User: The target is a RidA family protein from Actinomycetota.

Target sequence: MISKRFRDASAWQSIAGYSRASRIGQHIAVSGTTADLDSLSPESADSTYAQTLNCLGRGIDAVIDLGGSIEGILRTRMFLAPGSDPAEASRAHAELLGEAAPANTTLFVHSLVGSEFLVEIEIEALVVEEVSK

Starting minibinder: WLERLARELARLFRSAMESDPEEALREFREFRAENLDELLRMLKNASSPEERRRARKLLKQMRHAYRILKYRYIASQRRRRRR

Folding the sequences together gives this model.
Amino acid sequence: MISKRFRDASAWQSIAGYSRASRIGQHIAVSGTTADLDSLSPESADSTYAQTLNCLGRGIDAVIDLGGSIEGILRTRMFLAPGSDPAEASRAHAELLGEAAPANTTLFVHSLVGSEFLVEIEIEALVVEEVSK
Amino acid sequence: WLERLARELARLFRSAMESDPEEALREFREFRAENLDELLRMLKNASSPEERRRARKLLKQMRHAYRILKYRYIASQRRRRRR
Repeated sequence: MISKRFRDASAWQSIAGYSRASRIGQHIAVSGTTADLDSLSPESADSTYAQTLNCLGRGIDAVIDLGGSIEGILRTRMFLAPGSDPAEASRAHAELLGEAAPANTTLFVHSLVGSEFLVEIEIEALVVEEVSK
Repeated sequence: WLERLARELARLFRSAMESDPEEALREFREFRAENLDELLRMLKNASSPEERRRARKLLKQMRHAYRILKYRYIASQRRRRRR
């Protein structure tokens, strides 16, 4: 059974003992991921849309690195900070994942770990075998 | 140079998100190919901690933009195969 971990530059991984993503067999789980704000222009850093795109991009990278695909993403959860804009989060989600159309949960939470973050996203994927031609 | 590159990157990415995904990715790859090597040299040879930090942030911004445009392109290809 395949067992792999993907780690990125986030310091929280070593502090809290987790990986950006974990794979066992064909199942891939991506940790709750907030935006890397240094990756955004200053004008975009306060944007729910831009932060959501960044979170999704980071999560998709992790899925692909572990042998998955966008079409294999079957579940997303979007945790929204108070004051964020759910429509902006949904627009970004549709932009990158609208064709994959994963099951989704979107909800407001009391707070995220870090007042600068507007959204945190976790992703579940299944490595799919080639079934279409 | 860095200021001009940062402004151009932000403008190009914003425009690319409103353009055809394939064309946007092609144009961004050209922009990246024209600028990446010099950005990496500036990061390596930065004359101050502030210049190094600016170069590093811009590299992260370029990486982010490229990532998003790639995934938009991939999504668009799946739509084409369904049609």

Advisor: All structures and outcomes here are computed rather than measured, with each effect inferred by comparing predicted interfaces.

User: With the starting binder as the parent sequence, what does His64Phe/Tyr71Arg do?

Advisor: The modelled interface deteriorates sharply, and the variant has no reliable placement. In the parent, His64 hydrogen-bonds to the target's Asn54, while Tyr71 lies against its Gly57, Ile60, Ile64 and Ile70 and hydrogen-bonds to Asp61. Phenylalanine cannot make the first bond, and arginine probably suits that largely nonpolar patch poorly.

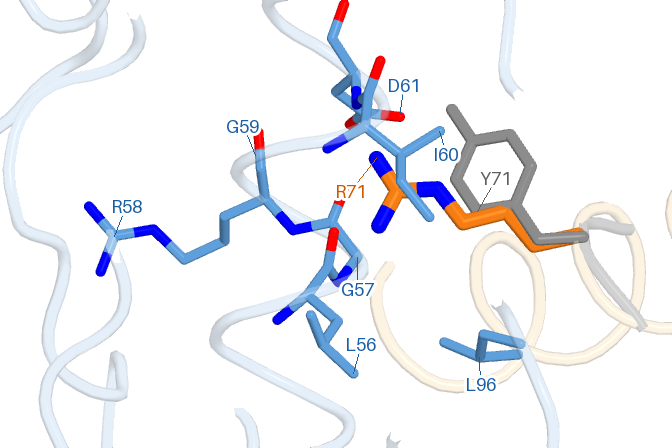
Tyr71Arg overlaid on the parent's pose near target Gly57, Ile60 and Asp61, with the old side chain gray, the new one orange and target residues blue. Each close-up shows one of several predicted models, with close polar atoms joined by dashes; some don't hold up in repeat predictions, and the text doesn't count them.

User: What about Lys57Met/Ile68Leu?

Advisor: Predicted binding is greatly reduced, with no convincing pose. Methionine removes a positive charge beside the target's Asp38, and leucine alters the branching of a side chain resting on its Leu53 and Leu96. Either could be responsible.

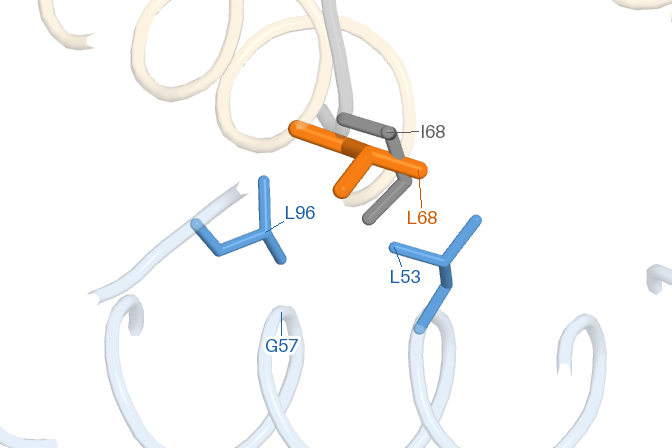
Ile68Leu with target Leu53, Gly57 and Leu96.

User: How does Lys60Leu/Arg67Gln fare?

Advisor: It ranks far worse and finds no dependable pose. The binder's Lys60 and Arg67 form salt bridges with the target's Asp36 and Asp61, respectively, and neutral replacements can keep neither.

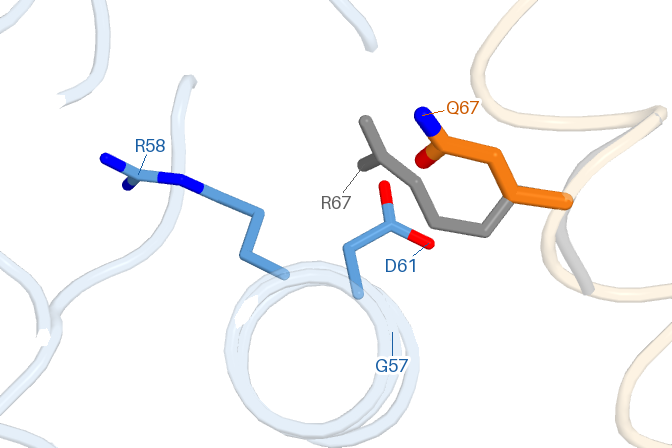
Arg67Gln superimposed on the parent's pose, near target Gly57, Arg58 and Asp61.

User: And Gln61Arg/Ile68Leu?

Advisor: This pair is predicted to be very damaging. Arg61 still touches the target's Ser39 and Leu40 and adds Ser41, but loses glutamine's hydrogen bond to the Leu40 backbone. Leu68 keeps target Leu53 but not Leu96. The binder's Met17 and Arg72 also stop packing against target Glu95, suggesting a wider disturbance.

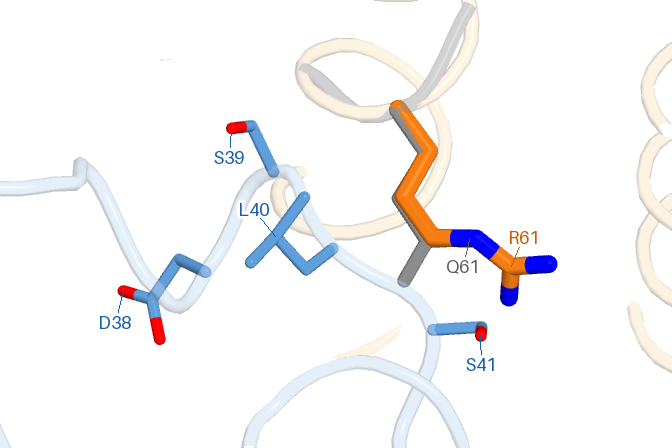
Gln61Arg beside target Ser39, Leu40 and Ser41.

User: What happens with Arg67Ala/Arg79Gln?

Advisor: The modelled interface deteriorates badly, leaving the pose uncertain. Alanine cannot reproduce Arg67's packing on the target's Gly57 and Arg58 or its salt bridge to Asp61. Glutamine also removes a positive charge next to target Glu99.

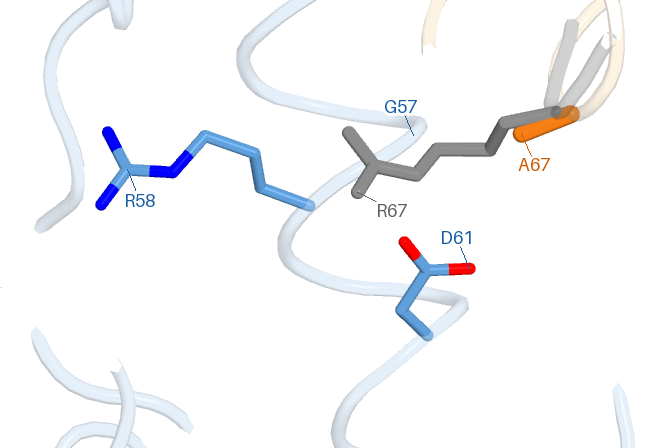
Arg67Ala with target Gly57, Arg58 and Asp61.

User: What is the effect of Lys57Arg/Tyr71Val?

Advisor: It is predicted to diminish binding severely, and no trustworthy pose emerges. Arginine preserves the charge near target Asp38, so valine is the likelier cause: it lacks both tyrosine's reach across the target's isoleucines and its hydroxyl for Asp61.

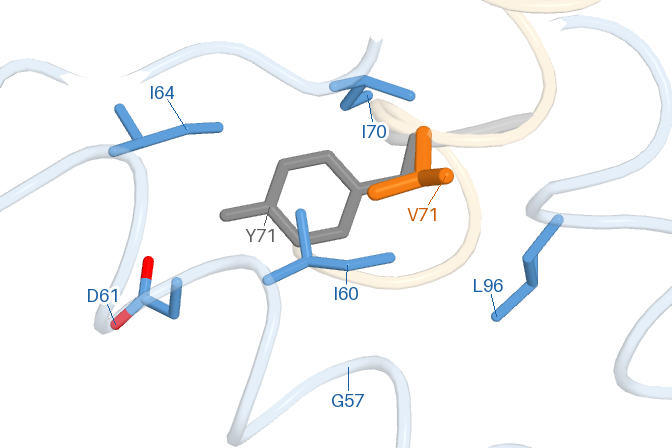
Tyr71Val with target Ile60, Asp61, Ile64 and Ile70.

User: How about Met17Trp/Lys60Asn?

Advisor: This variant ranks much worse, without a credible placement. Tryptophan may be too bulky where Met17, on the binder's first helix, meets target Glu95. Asparagine, though polar, cannot replace Lys60's salt bridge to target Asp36.

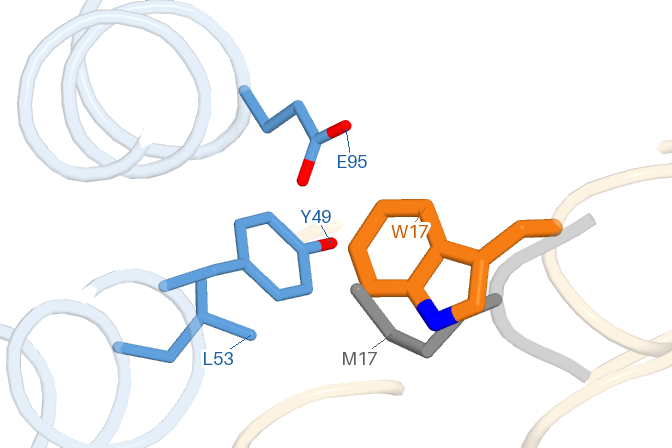
Met17Trp near target Tyr49, Leu53 and Glu95.

User: What does Ile68Val/Ala75Asn do?

Advisor: The modelled interface improves, making this the new parent sequence. Ala75 only grazes the target, whereas Asn75 hydrogen-bonds to the backbone of its Glu95, Gly98 and Glu99 and packs against Leu96 and Glu99. Val68 retains target Leu53 but gives up Leu96, and the binder's His64 now reaches Leu53 too. The new hydrogen bonds plausibly explain the gain, though neither change is seen alone.

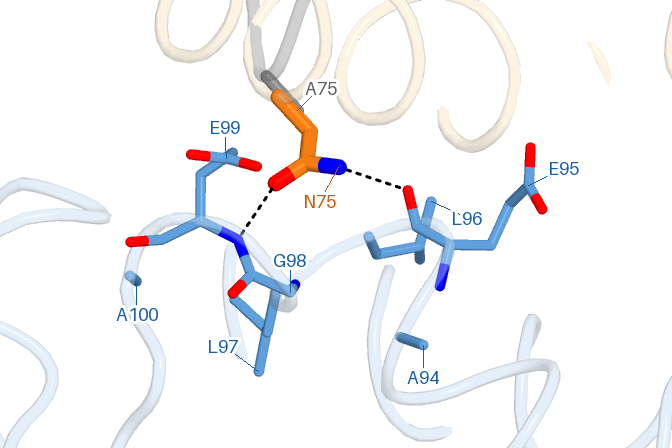
Ala75Asn beside target Glu95, Leu96, Gly98 and Glu99.

User: And Lys57Arg/Arg79Lys on that parent?

Advisor: Predicted binding is essentially unchanged, so the parent stays. Arg57 keeps the salt bridge that Lys57 now makes with target Asp38, and Lys79 still touches target Glu99, although the binder's Arg78 loses contact with target Glu71. Either basic residue seems acceptable at these positions, which further implicates valine in the Lys57Arg/Tyr71Val result.

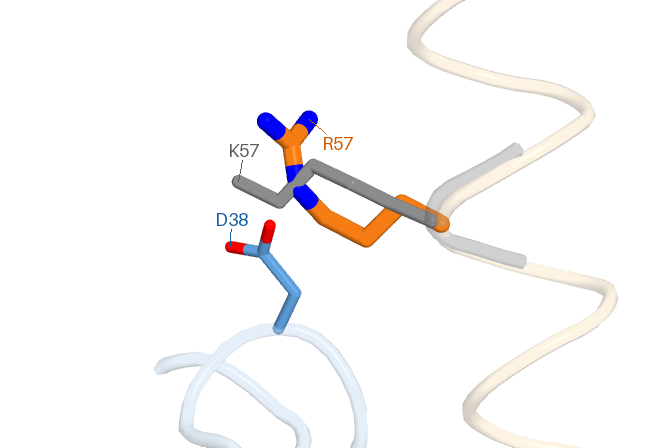
Lys57Arg with target Asp38.

User: What comes of His64Phe/Tyr71His/Arg79Val?

Advisor: The combination is predicted to be highly damaging, with no settled pose. Phenylalanine again forfeits the hydrogen bond to target Asn54, and valine removes the charge by target Glu99. Histidine keeps a ring at binder position 71, but may be too short and polar to stand in for tyrosine.

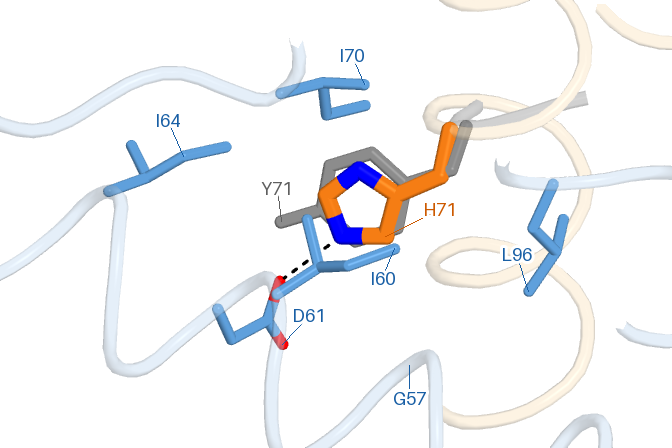
Tyr71His with target Ile60, Asp61, Ile64 and Ile70.

User: How does Met17Gly/Lys60Ile compare?

Advisor: It ranks far below the parent and cannot be placed reliably. Glycine removes the side chain touching target Glu95 and may loosen the binder's first helix. Isoleucine puts a nonpolar group where lysine pairs with target Asp36.

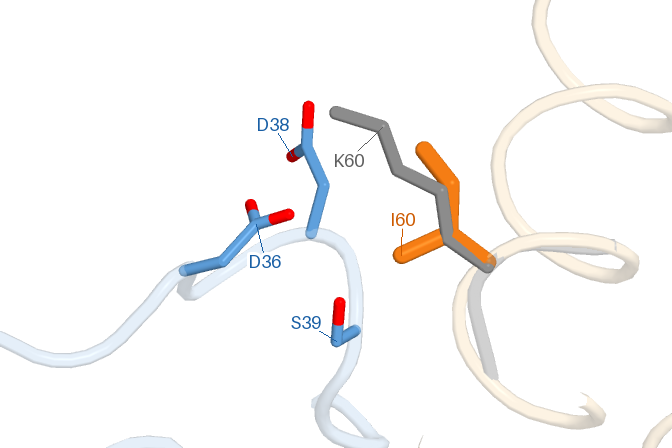
Lys60Ile laid over the parent's pose, near target Asp36, Asp38 and Ser39.

User: What about Val68Ala/Arg82Glu?

Advisor: Predicted binding is drastically reduced, and the pose is unresolved. Alanine may be too small to cover target Leu53. Near the binder's tail, glutamate replaces a salt bridge to target Glu99 with likely repulsion.

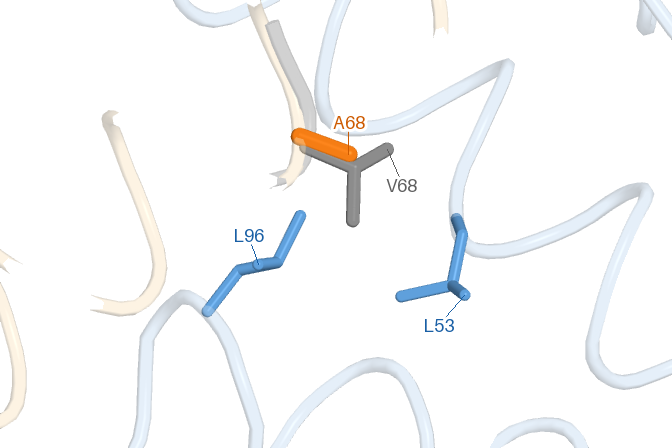
Val68Ala overlaid on the parent's pose, near target Leu53 and Leu96.

User: And Ala33Gly/Arg63Lys/His64Asn?

Advisor: These changes are predicted to be advantageous, and all three pass into the parent sequence. Asn64 keeps the hydrogen bond to target Asn54 and the contact with Ser39, but no longer packs on Leu40, Leu53 or Asn54. The binder's Met17 gains target Leu53, while its Arg72 stops packing on Glu95. Binder positions 33 and 63 make no lasting target contact before or after, and the contacts do not clearly explain the gain.

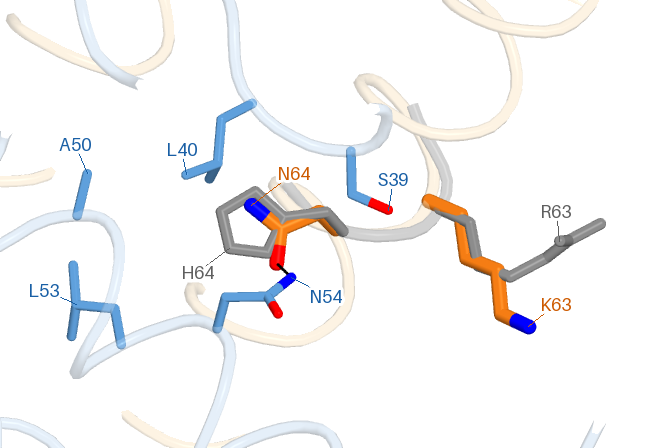
His64Asn and Arg63Lys, with target Ser39, Leu40, Leu53 and Asn54.

User: What does Lys60Ala/Asn75Tyr/Arg82Tyr do?

Advisor: The modelled interface deteriorates greatly. Ala60 retains only target Ser39, losing Asp38 and the Asp36 salt bridge. Tyr75 packs on target Leu97 and Glu99 but makes none of asparagine's backbone hydrogen bonds. Tyr82 loses arginine's salt bridge and backbone bond to target Glu99. The added ring contact apparently cannot offset these polar losses.

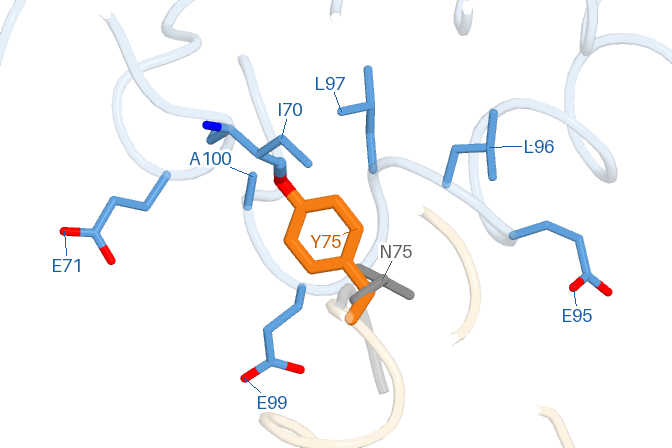
Asn75Tyr with target Glu95, Leu96, Leu97 and Glu99.

User: How does Asn64Met/Arg67Gln/Arg78Thr fare?

Advisor: It ranks much worse. Met64 touches the target's Ser39, Asn54 and Arg58 but cannot keep the Asn54 hydrogen bond. Gln67 trades the salt bridge to target Asp61 for a hydrogen bond and loses arginine's packing. Thr78 keeps target Glu71 but not Glu99. The binder's Asn75 also shifts from target Glu95 and Gly98 toward Leu97 and Ala100, so no single cause is established.

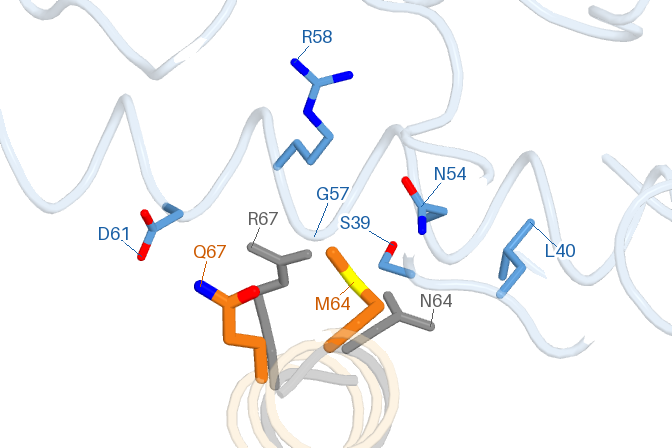
Asn64Met and Arg67Gln with target Asn54, Arg58 and Asp61.

User: What happens with Lys60Tyr/Asn75Arg/Arg79Glu?

Advisor: This is predicted to diminish binding sharply, with no dependable pose. Tyrosine cannot form the salt bridge to target Asp36, and arginine may be too long for Asn75's place against the target backbone. Glu79 would face target Glu99, with which Arg79 now forms a salt bridge.

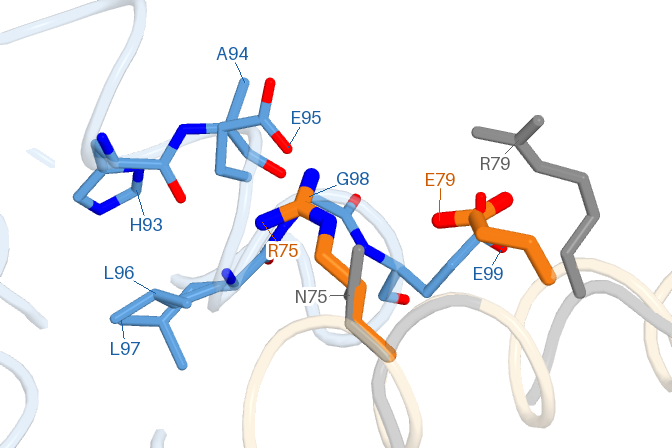
Asn75Arg and Arg79Glu superimposed on the parent's pose, near target Glu95, Gly98 and Glu99.

User: And Ser76Ala/Arg78Ile?

Advisor: The pair is predicted to boost binding and is carried forward. Ile78 keeps arginine's contacts with the target's Glu71 and Glu99 and adds Ala100, so nonpolar packing seems to serve here without a charge. Ala76 just brushes target Glu99, where serine has no steady contact, and may stabilize the binder's helix. Asn75 gains target Leu97 and exchanges its backbone bonds to Glu95 and Gly98 for one to Ala100. That shift also appears in the poorly ranked Thr78 variant, so it is unlikely to explain the gain by itself.

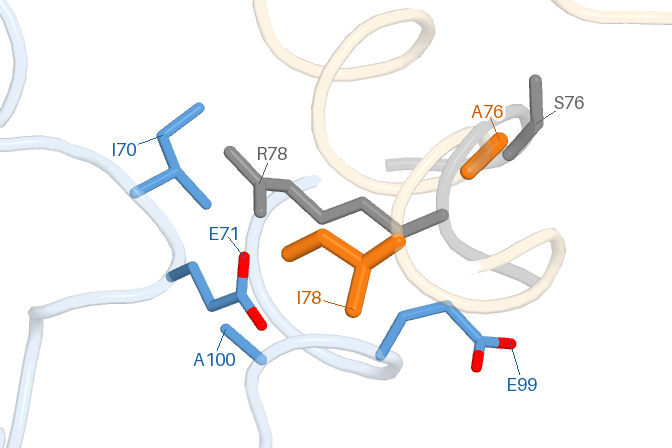
Arg78Ile and Ser76Ala with target Glu71, Glu99 and Ala100.

User: Which design is best overall?

Advisor: The one carrying Ala33Gly/Arg63Lys/His64Asn/Ile68Val/Ala75Asn/Ser76Ala/Arg78Ile. It ranks far better than the start, and its interface is predicted with confidence.

Final sequence: WLERLARELARLFRSAMESDPEEALREFREFRGENLDELLRMLKNASSPEERRRARKLLKQMKNAYRVLKYRYINAQIRRRRR

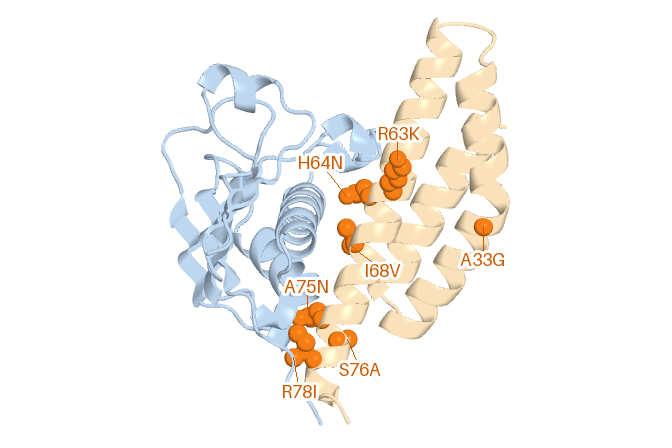
The whole final complex, with the target pale blue, the binder pale orange and side chains that differ from the start as orange spheres.

User: What does this target want from a binder?

Advisor: The predictions favor an interface carried mostly by the binder's third helix, with positive charges facing the target's acids: lysine or arginine at 57 for Asp38, Lys60 for Asp36, Arg67 for Asp61, Arg72 for Glu95, and either basic residue at 79 for Glu99.

They also favor neutral hydrogen-bonding side chains: Gln61 for the target's Leu40 backbone, Asn64 for its Asn54, and Asn75 for the backbone around its Glu99 and Ala100. For packing, they favor Tyr71 spanning the target's isoleucine patch and bonding to Asp61, Val68 and Met17 against its Leu53, and Ile78 against its Ala100.

On the binder, they argue against neutralizing Lys60 or Arg67, replacing Tyr71, leucine or alanine at 68, nonpolar residues at 64, bulky ones at 75, and acids at 79 or 82. Because every variant combines changes, each preference is an inference.